A binder at this site has to satisfy two kinds of chemistry at once. The target, a lipocalin-like domain-containing protein from Flavobacteriaceae, offers aromatic and aliphatic side chains interspersed with charged ones, across strands, loops and a helical stretch. Covering the greasy groups means also making room for polar neighbours that give up water reluctantly. All structures and binding effects described here were inferred by computation, and none was observed in an experiment.

The target sequence was: MKKLLYFTFIVLFALTSCNTNNKQNDTQTEPQQATKEYTLEGAWEIDSYINYRGNGIVDTIKSSNEIKQRKMFSKTKVMWSKLRTWDSLDWFGVGDYTFKDGILTEKLDYGSKPLNKRLKISNKWNFNIIISKDKFTQIEVDSLGNYIYAENYIRVD

The starting binder was a 126-residue nanobody: QVQLVESGGGLVQAGGSLRLSCAVSGRTSTPEFMGWFRQAPGKEREFVAGIDWLIDETYVADSAKGRFTISRDNAKNSVYLQMDSLKPEDTALYYCAAHRNGFFFNFKSGKGFFYWGQGTQVTVSS

Predicted starting complex, target first:
Amino acid sequence: MKKLLYFTFIVLFALTSCNTNNKQNDTQTEPQQATKEYTLEGAWEIDSYINYRGNGIVDTIKSSNEIKQRKMFSKTKVMWSKLRTWDSLDWFGVGDYTFKDGILTEKLDYGSKPLNKRLKISNKWNFNIIISKDKFTQIEVDSLGNYIYAENYIRVD
Amino acid sequence: QVQLVESGGGLVQAGGSLRLSCAVSGRTSTPEFMGWFRQAPGKEREFVAGIDWLIDETYVADSAKGRFTISRDNAKNSVYLQMDSLKPEDTALYYCAAHRNGFFFNFKSGKGFFYWGQGTQVTVSS
């Protein structure tokens, strides 16, 4: 089963050891310590997109007036919108998320027409997250754990 | 690991038509995004058309809109470029390219495509 967030690519989740650090309970892991656990809540602007092959970078696309993306998280909801000036298609999506143990799980409910076509195939995605106060990297890996795609974000709120 | 083989090029008079084919082999699954690029002598490689194989959405460069159509055949694991109303400026070596899905990128630049064919020559005489 493949899932795609953007540009027809399906996020491949042969994931990462969801079992390695699953010690958090729902009752205690919601943001208890703002200084120690960074949150995705807020608004983020794409800085760059990265394609990998064999864990090496094969392409880096920086944001520009031709390519932009805003991603926003409330406490439980996620939405994003993309701008590509050369594309006649709109891309945006809306849904729910959880963030636990470095894993972002998104379940998208609806969006633009091309996204809705993809949601008929699959509507749930998992990503590995590297996060600090003002930056995060959203990473897609293959079934062997190799990086295949990443999105680098900078916080704007 | 993935092999792309173009065919269908040749010599044609202006106003004529050609159909290029790109056969995909070496992997078990249908490619997720495929594109056609072309390169004329002394020019940079340019995007011609692309198809999102998964949702069947197509893209055609402005220079080819209304004249070229990209399509696919899942049974033959192939992508086609139907080229109508050909002009001498369409003369070029045409390449098929394939990419893994899950990526927002400027596919018109050709960067990020993992697999490329060897190309098929299209020559349009006036």

Residues are numbered sequentially along each chain, with no antibody numbering scheme. Each candidate was made from the best design so far, called the parent, and compared with it.

The first candidate carried F33D in the nanobody's CDR1, where the phenylalanine had no consistent contact with the target. The mutation was expected to hurt badly. No reliable pose emerged, so contacts could not explain the loss, though the ring may have supported the nanobody's own loops.

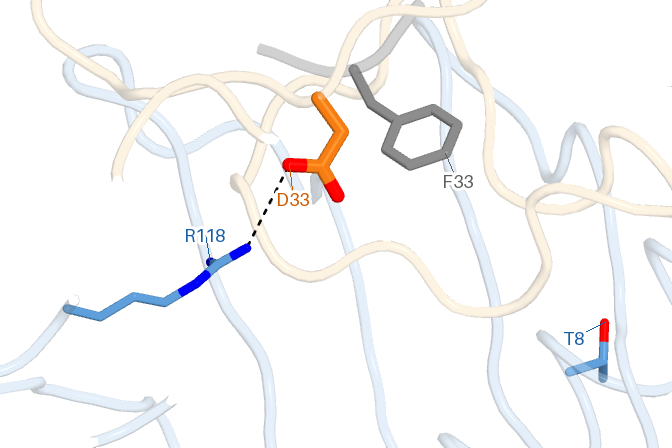
F33D with target T8 and R118, showing the old side chain in gray, the new one in orange and target residues in blue. Here and below, any dashes link polar atoms that lie close in one sampled model; the description keeps to bonds found in a majority of the models.

In CDR3, N106D replaced an asparagine that lay against target I67 and W86. This was expected to help, and the candidate became the parent. The aspartate hydrogen-bonded to target W86, plausibly because a carboxylate is a stronger acceptor than an amide. The pose also shifted, bringing nanobody E32 into a salt bridge with target R118, so the benefit may not have been purely local.

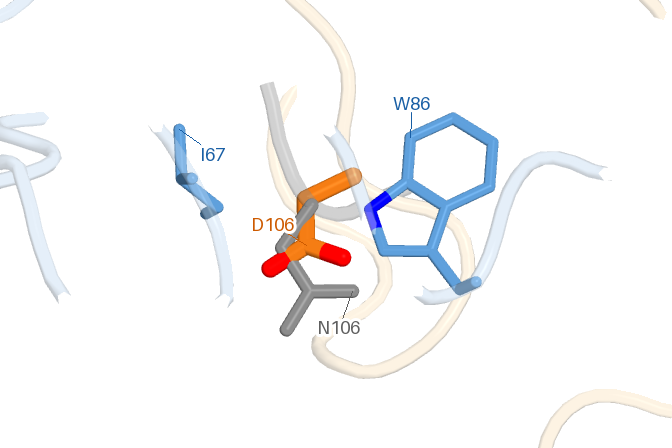
N106D with target I67 and W86.

Next, E57H in CDR2 was paired with F103L in CDR3. The glutamate had touched target L89 and formed a salt bridge with K117, while the phenylalanine had rested on target N51, Y52, V58 and I148. Together they were expected to help, and both were carried forward. The histidine kept L89 without the salt bridge, and the leucine kept N51 and I148. Nanobody R100 also ceased to crowd target R53, which may have eased repulsion between like charges. Neither mutation could be credited alone.

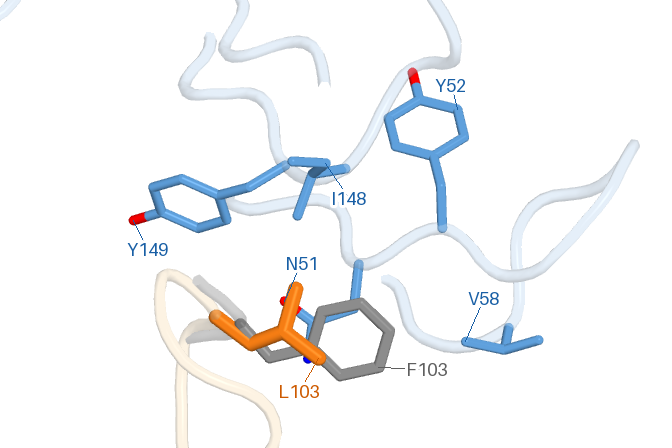
F103L with target N51, Y52, V58, I148 and Y149.

Y59F removed the hydroxyl from a CDR2 tyrosine that hydrogen-bonded to target D87. It was expected to hurt, and the parent stayed. The phenylalanine found no lasting contact, suggesting that the hydroxyl was what tied this ring to the target loop.

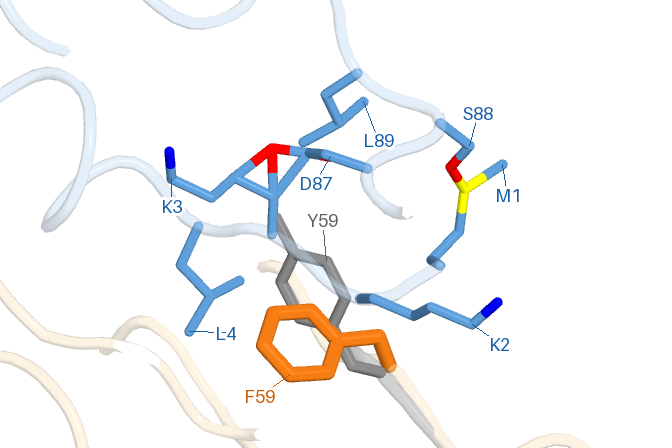
Y59F with target D87, S88 and L89, and residues M1 to L4.

Another candidate combined H57R with L103F, replacing the histidine on target L89 and the leucine on target N51 and I148. The pair was expected to hurt considerably and was dropped. Yet the arginine kept L89 and added a hydrogen bond to target S88, while the phenylalanine regained target V58. These added contacts did not account for the loss.

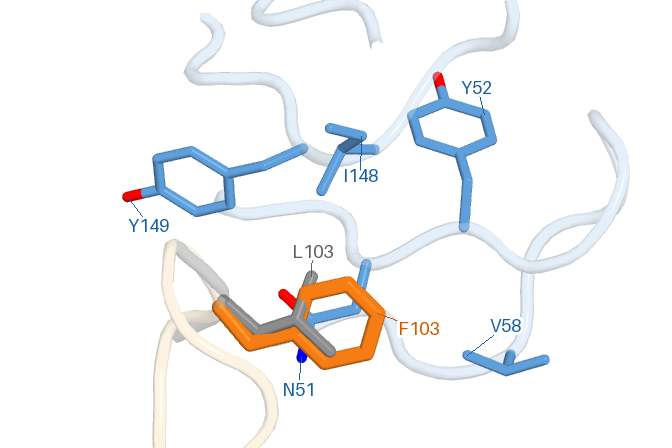
L103F with target N51, Y52, V58, I148 and Y149.

L54T put a smaller, more polar side chain in CDR2, where leucine touched target I121. Predicted binding was essentially unchanged, so the leucine remained. The threonine leaned on target R118 instead, perhaps trading one modest helix contact for another.

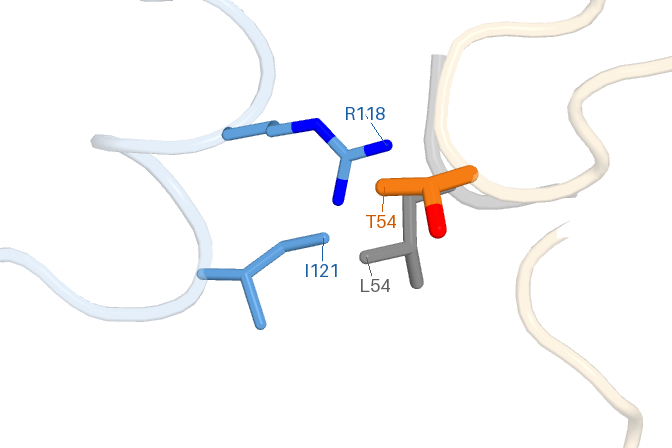
L54T with target R118 and I121.

F107Y added a hydroxyl to the CDR3 ring that sat against target W86. This was expected to make little difference, and it was not adopted. The tyrosine kept that packing and hydrogen-bonded to the backbone of W86. A new hydrogen bond may only repay the cost of taking its partners out of water.

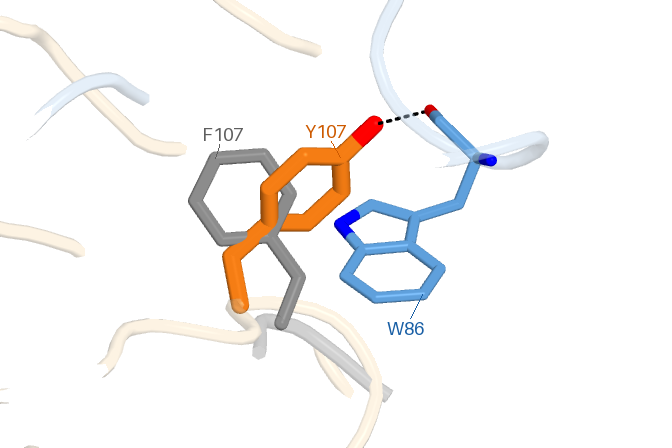
F107Y with target W86.

With I55W, the candidate enlarged a CDR2 isoleucine nestled among target W91, P114 and K117. The mutation was expected to hurt and was set aside. The tryptophan retained P114 and K117 and reached target L89 and K113, but lost W91. The indole was probably too bulky to sit where the isoleucine had.

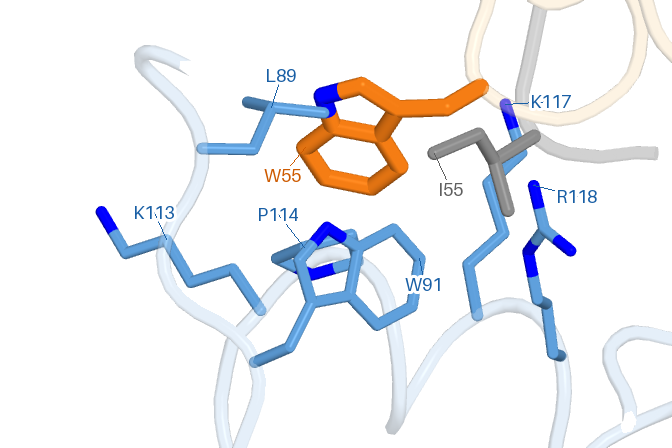
I55W with target L89, W91, K113, P114, K117 and R118.

R100S and G112W then changed CDR3 together. The arginine had only grazed target Y52, R53 and I148, and the glycine had brushed target N51 and D59. Their joint replacement was expected to hurt, leaving the parent in place. The serine made no stable contact, while the tryptophan spread over target Y49, N51, I61 and Y149. The pose shifted, and nanobody L103 and F104 lost packing partners, so the new ring may have displaced its neighbours, although its effect could not be separated from the serine's.

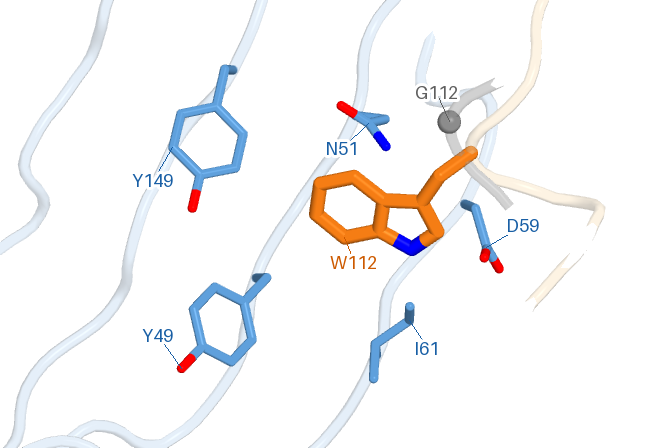
G112W with target Y49, N51, D59, I61 and Y149.

H57W exchanged the CDR2 histidine beside target L89 for a larger ring. A heavy penalty was predicted, and the histidine stayed. The tryptophan still touched L89, but nanobody Y59 lost its hydrogen bond to target D87. A broad, rigid indole may have disturbed that neighbouring interaction.

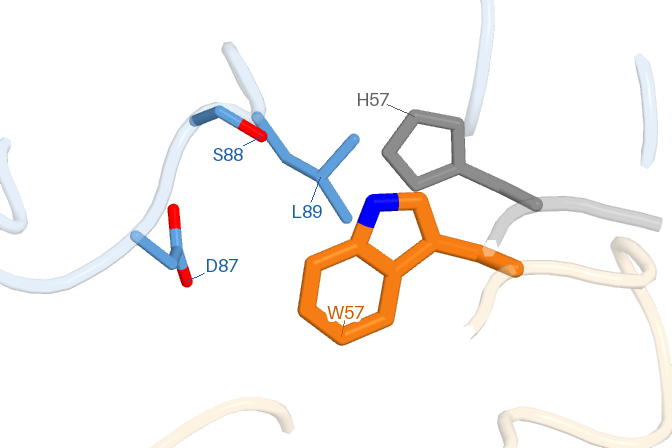
H57W with target D87, S88 and L89.

Y59Q substituted a flexible amide for the tyrosine bonded to target D87. This was expected to hurt severely and was rejected. The glutamine made only glancing contact with target D87 and S88. Taken with Y59F, this suggested that the position needed both a hydrogen-bond donor and a rigid ring to hold it within reach.

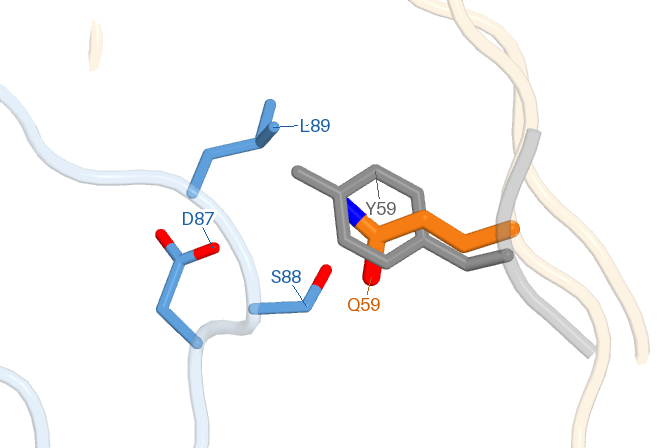
Y59Q with target D87, S88 and L89.

F107I swapped the phenylalanine on target W86 for a branched aliphatic side chain. The change was expected to help, making this the new parent. The isoleucine stayed on W86, and nanobody Y59 now reached it too. Nanobody L103 moved from target N51 and I148 to K82, and formed a backbone hydrogen bond with target R84. The smaller residue may have let the surrounding loops settle more comfortably.

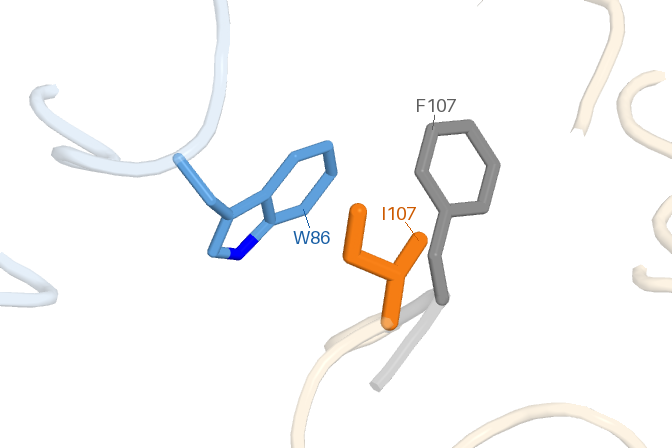
F107I with target W86.

The following candidate joined D52W in CDR2 with F104D in CDR3. The aspartate had formed a salt bridge with target R118. The phenylalanine had touched target Y49, Y149 and E151, with a backbone hydrogen bond to N51. The combination was expected to hurt and went no further. W52 lay against target W91 and R118, while D104 kept the Y49, Y149 and N51 contacts and paired with target R84. Losing the original salt bridge, placing a charge among aromatics, or both could have been responsible.

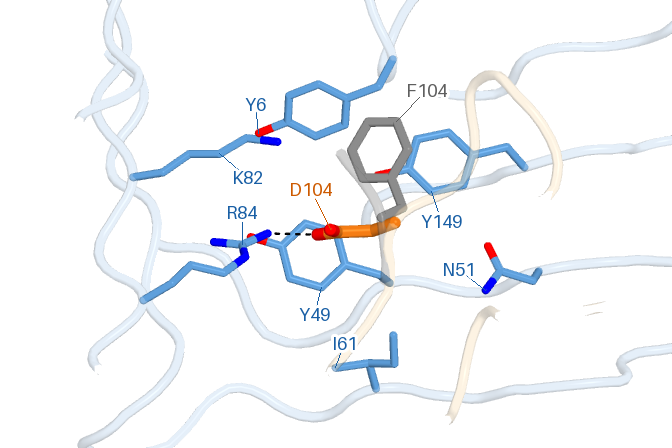
F104D with target Y49, N51, I61, K82, R84 and Y149.

F105H and K111T were tried together in CDR3. The phenylalanine had rested on target W86, its backbone bonded to R84. The lysine had lain along target D59 and I61 and hydrogen-bonded to the backbone of T60. These mutations were expected to hurt greatly, and neither was kept. In a shifted pose, the histidine moved to target Y49, I61 and Y149, with a backbone bond to W86, while the threonine retained only I61. Nanobody L103 also lost its bond to target R84, so the loop appeared to have slipped from several anchors at once.

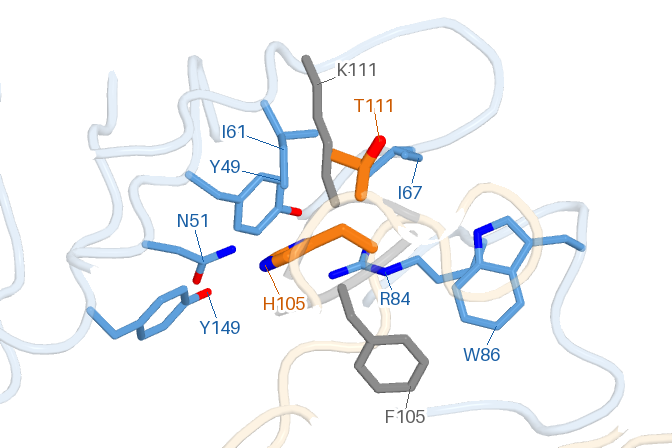
F105H and K111T with target Y49, N51, I61, I67, R84, W86 and Y149.

L103T and F114M also altered CDR3. The leucine had touched target K82 and W91, with a backbone bond to R84, and the phenylalanine had touched target N51 and V58, with a backbone bond to R53. This pair was expected to help and became the parent. The threonine settled against target Y149, while the methionine kept the backbone bond and lay along R53 and V58. Nanobody F104 gained target I61 and I67, and nanobody R100 gained I148. Slimmer side chains may have let their neighbours fit better, though neither mutation was tested alone.

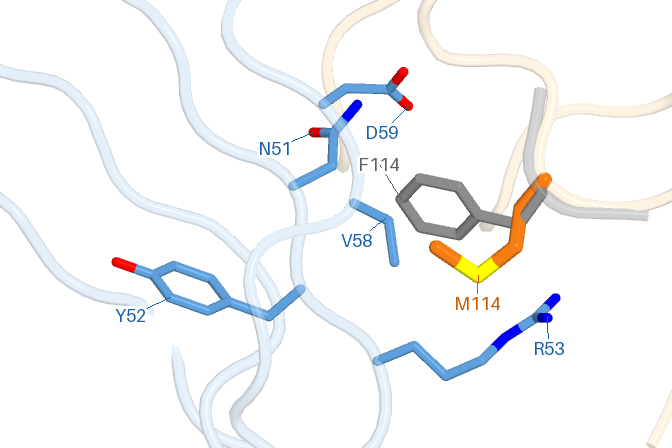
F114M with target N51, Y52, R53, V58 and D59.

H57R was then tried by itself, replacing a histidine that by now hydrogen-bonded to target S88 as well as touching L89. It was expected neither to help nor to hurt appreciably, and the parent was retained. The arginine reproduced both interactions. This hinted that the earlier loss with H57R and L103F owed more to the phenylalanine or the pairing, although the parent had since changed.

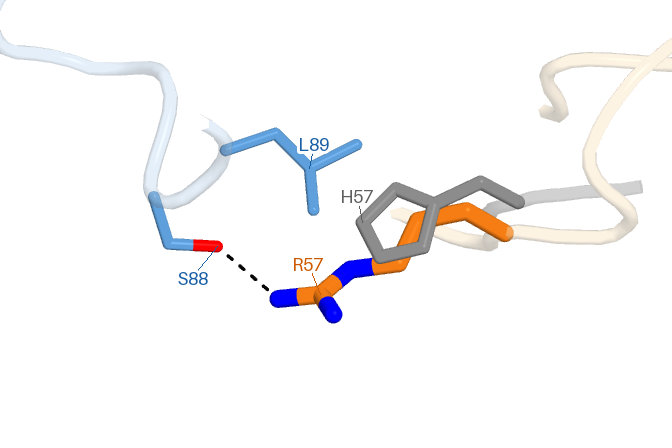
H57R with target S88 and L89.

I107W placed a large aromatic where isoleucine met target W86. It was expected to hurt, so the isoleucine was kept. The tryptophan still touched W86, but nanobody H57 lost its bond to target S88, and nanobody Y59 lost its packing against target W86 and D87. Bulk here probably crowded CDR2, consistent with isoleucine having improved on phenylalanine.

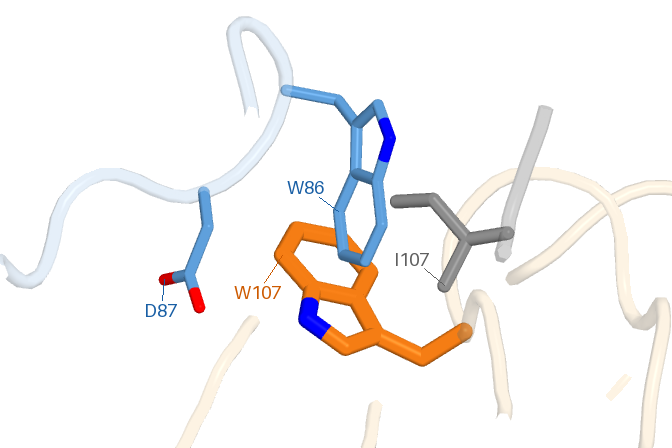
I107W with target W86 and D87.

The best design overall was the parent produced by L103T and F114M. It differed from the start by E57H, F103T, N106D, F107I and F114M, had a confidently modelled interface, and was predicted to bind far better.

Its sequence was: QVQLVESGGGLVQAGGSLRLSCAVSGRTSTPEFMGWFRQAPGKEREFVAGIDWLIDHTYVADSAKGRFTISRDNAKNSVYLQMDSLKPEDTALYYCAAHRNGTFFDIKSGKGFMYWGQGTQVTVSS

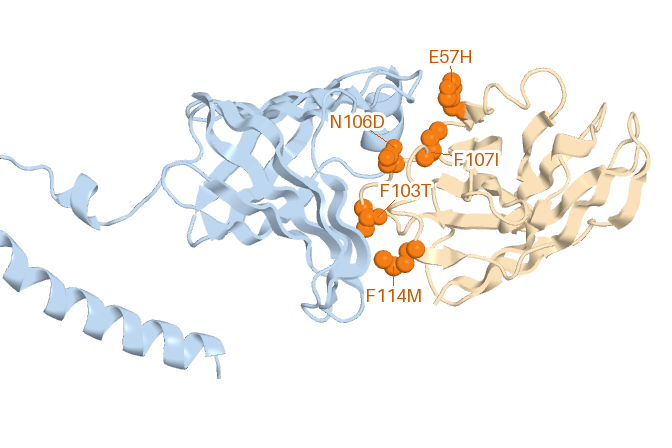
The final complex, with the target in pale blue, the nanobody in pale orange and the side chains that differ from the start as orange spheres.

The predictions favor a binder that surrounds target W86 without crowding it, using nanobody F105, an acceptor such as D106 and a compact hydrophobe such as I107. On the same target loop, they favor nanobody Y59, whose ring and hydroxyl together engaged D87, and histidine or arginine at nanobody position 57 to meet S88 and L89. At the target helix, the favored fit was the modestly sized nanobody I55, with either leucine or threonine beside it at position 54.

Across the target strands, the favored arrangement seated nanobody F104 among Y49, I61, I67 and Y149, stretched nanobody K111 toward D59 and T60, and used backbone hydrogen bonds to N51, R53, D59 and R84. It placed threonine at nanobody position 103 and methionine at 114, although the evidence for these CDR3 choices came from paired mutations. The predictions argue against tryptophan at nanobody positions 55, 57 and 107, against giving up Y59, and against aspartate in place of F33. Overall, they favor side chains that leave their neighbours well seated over larger ones that merely reach more of the target.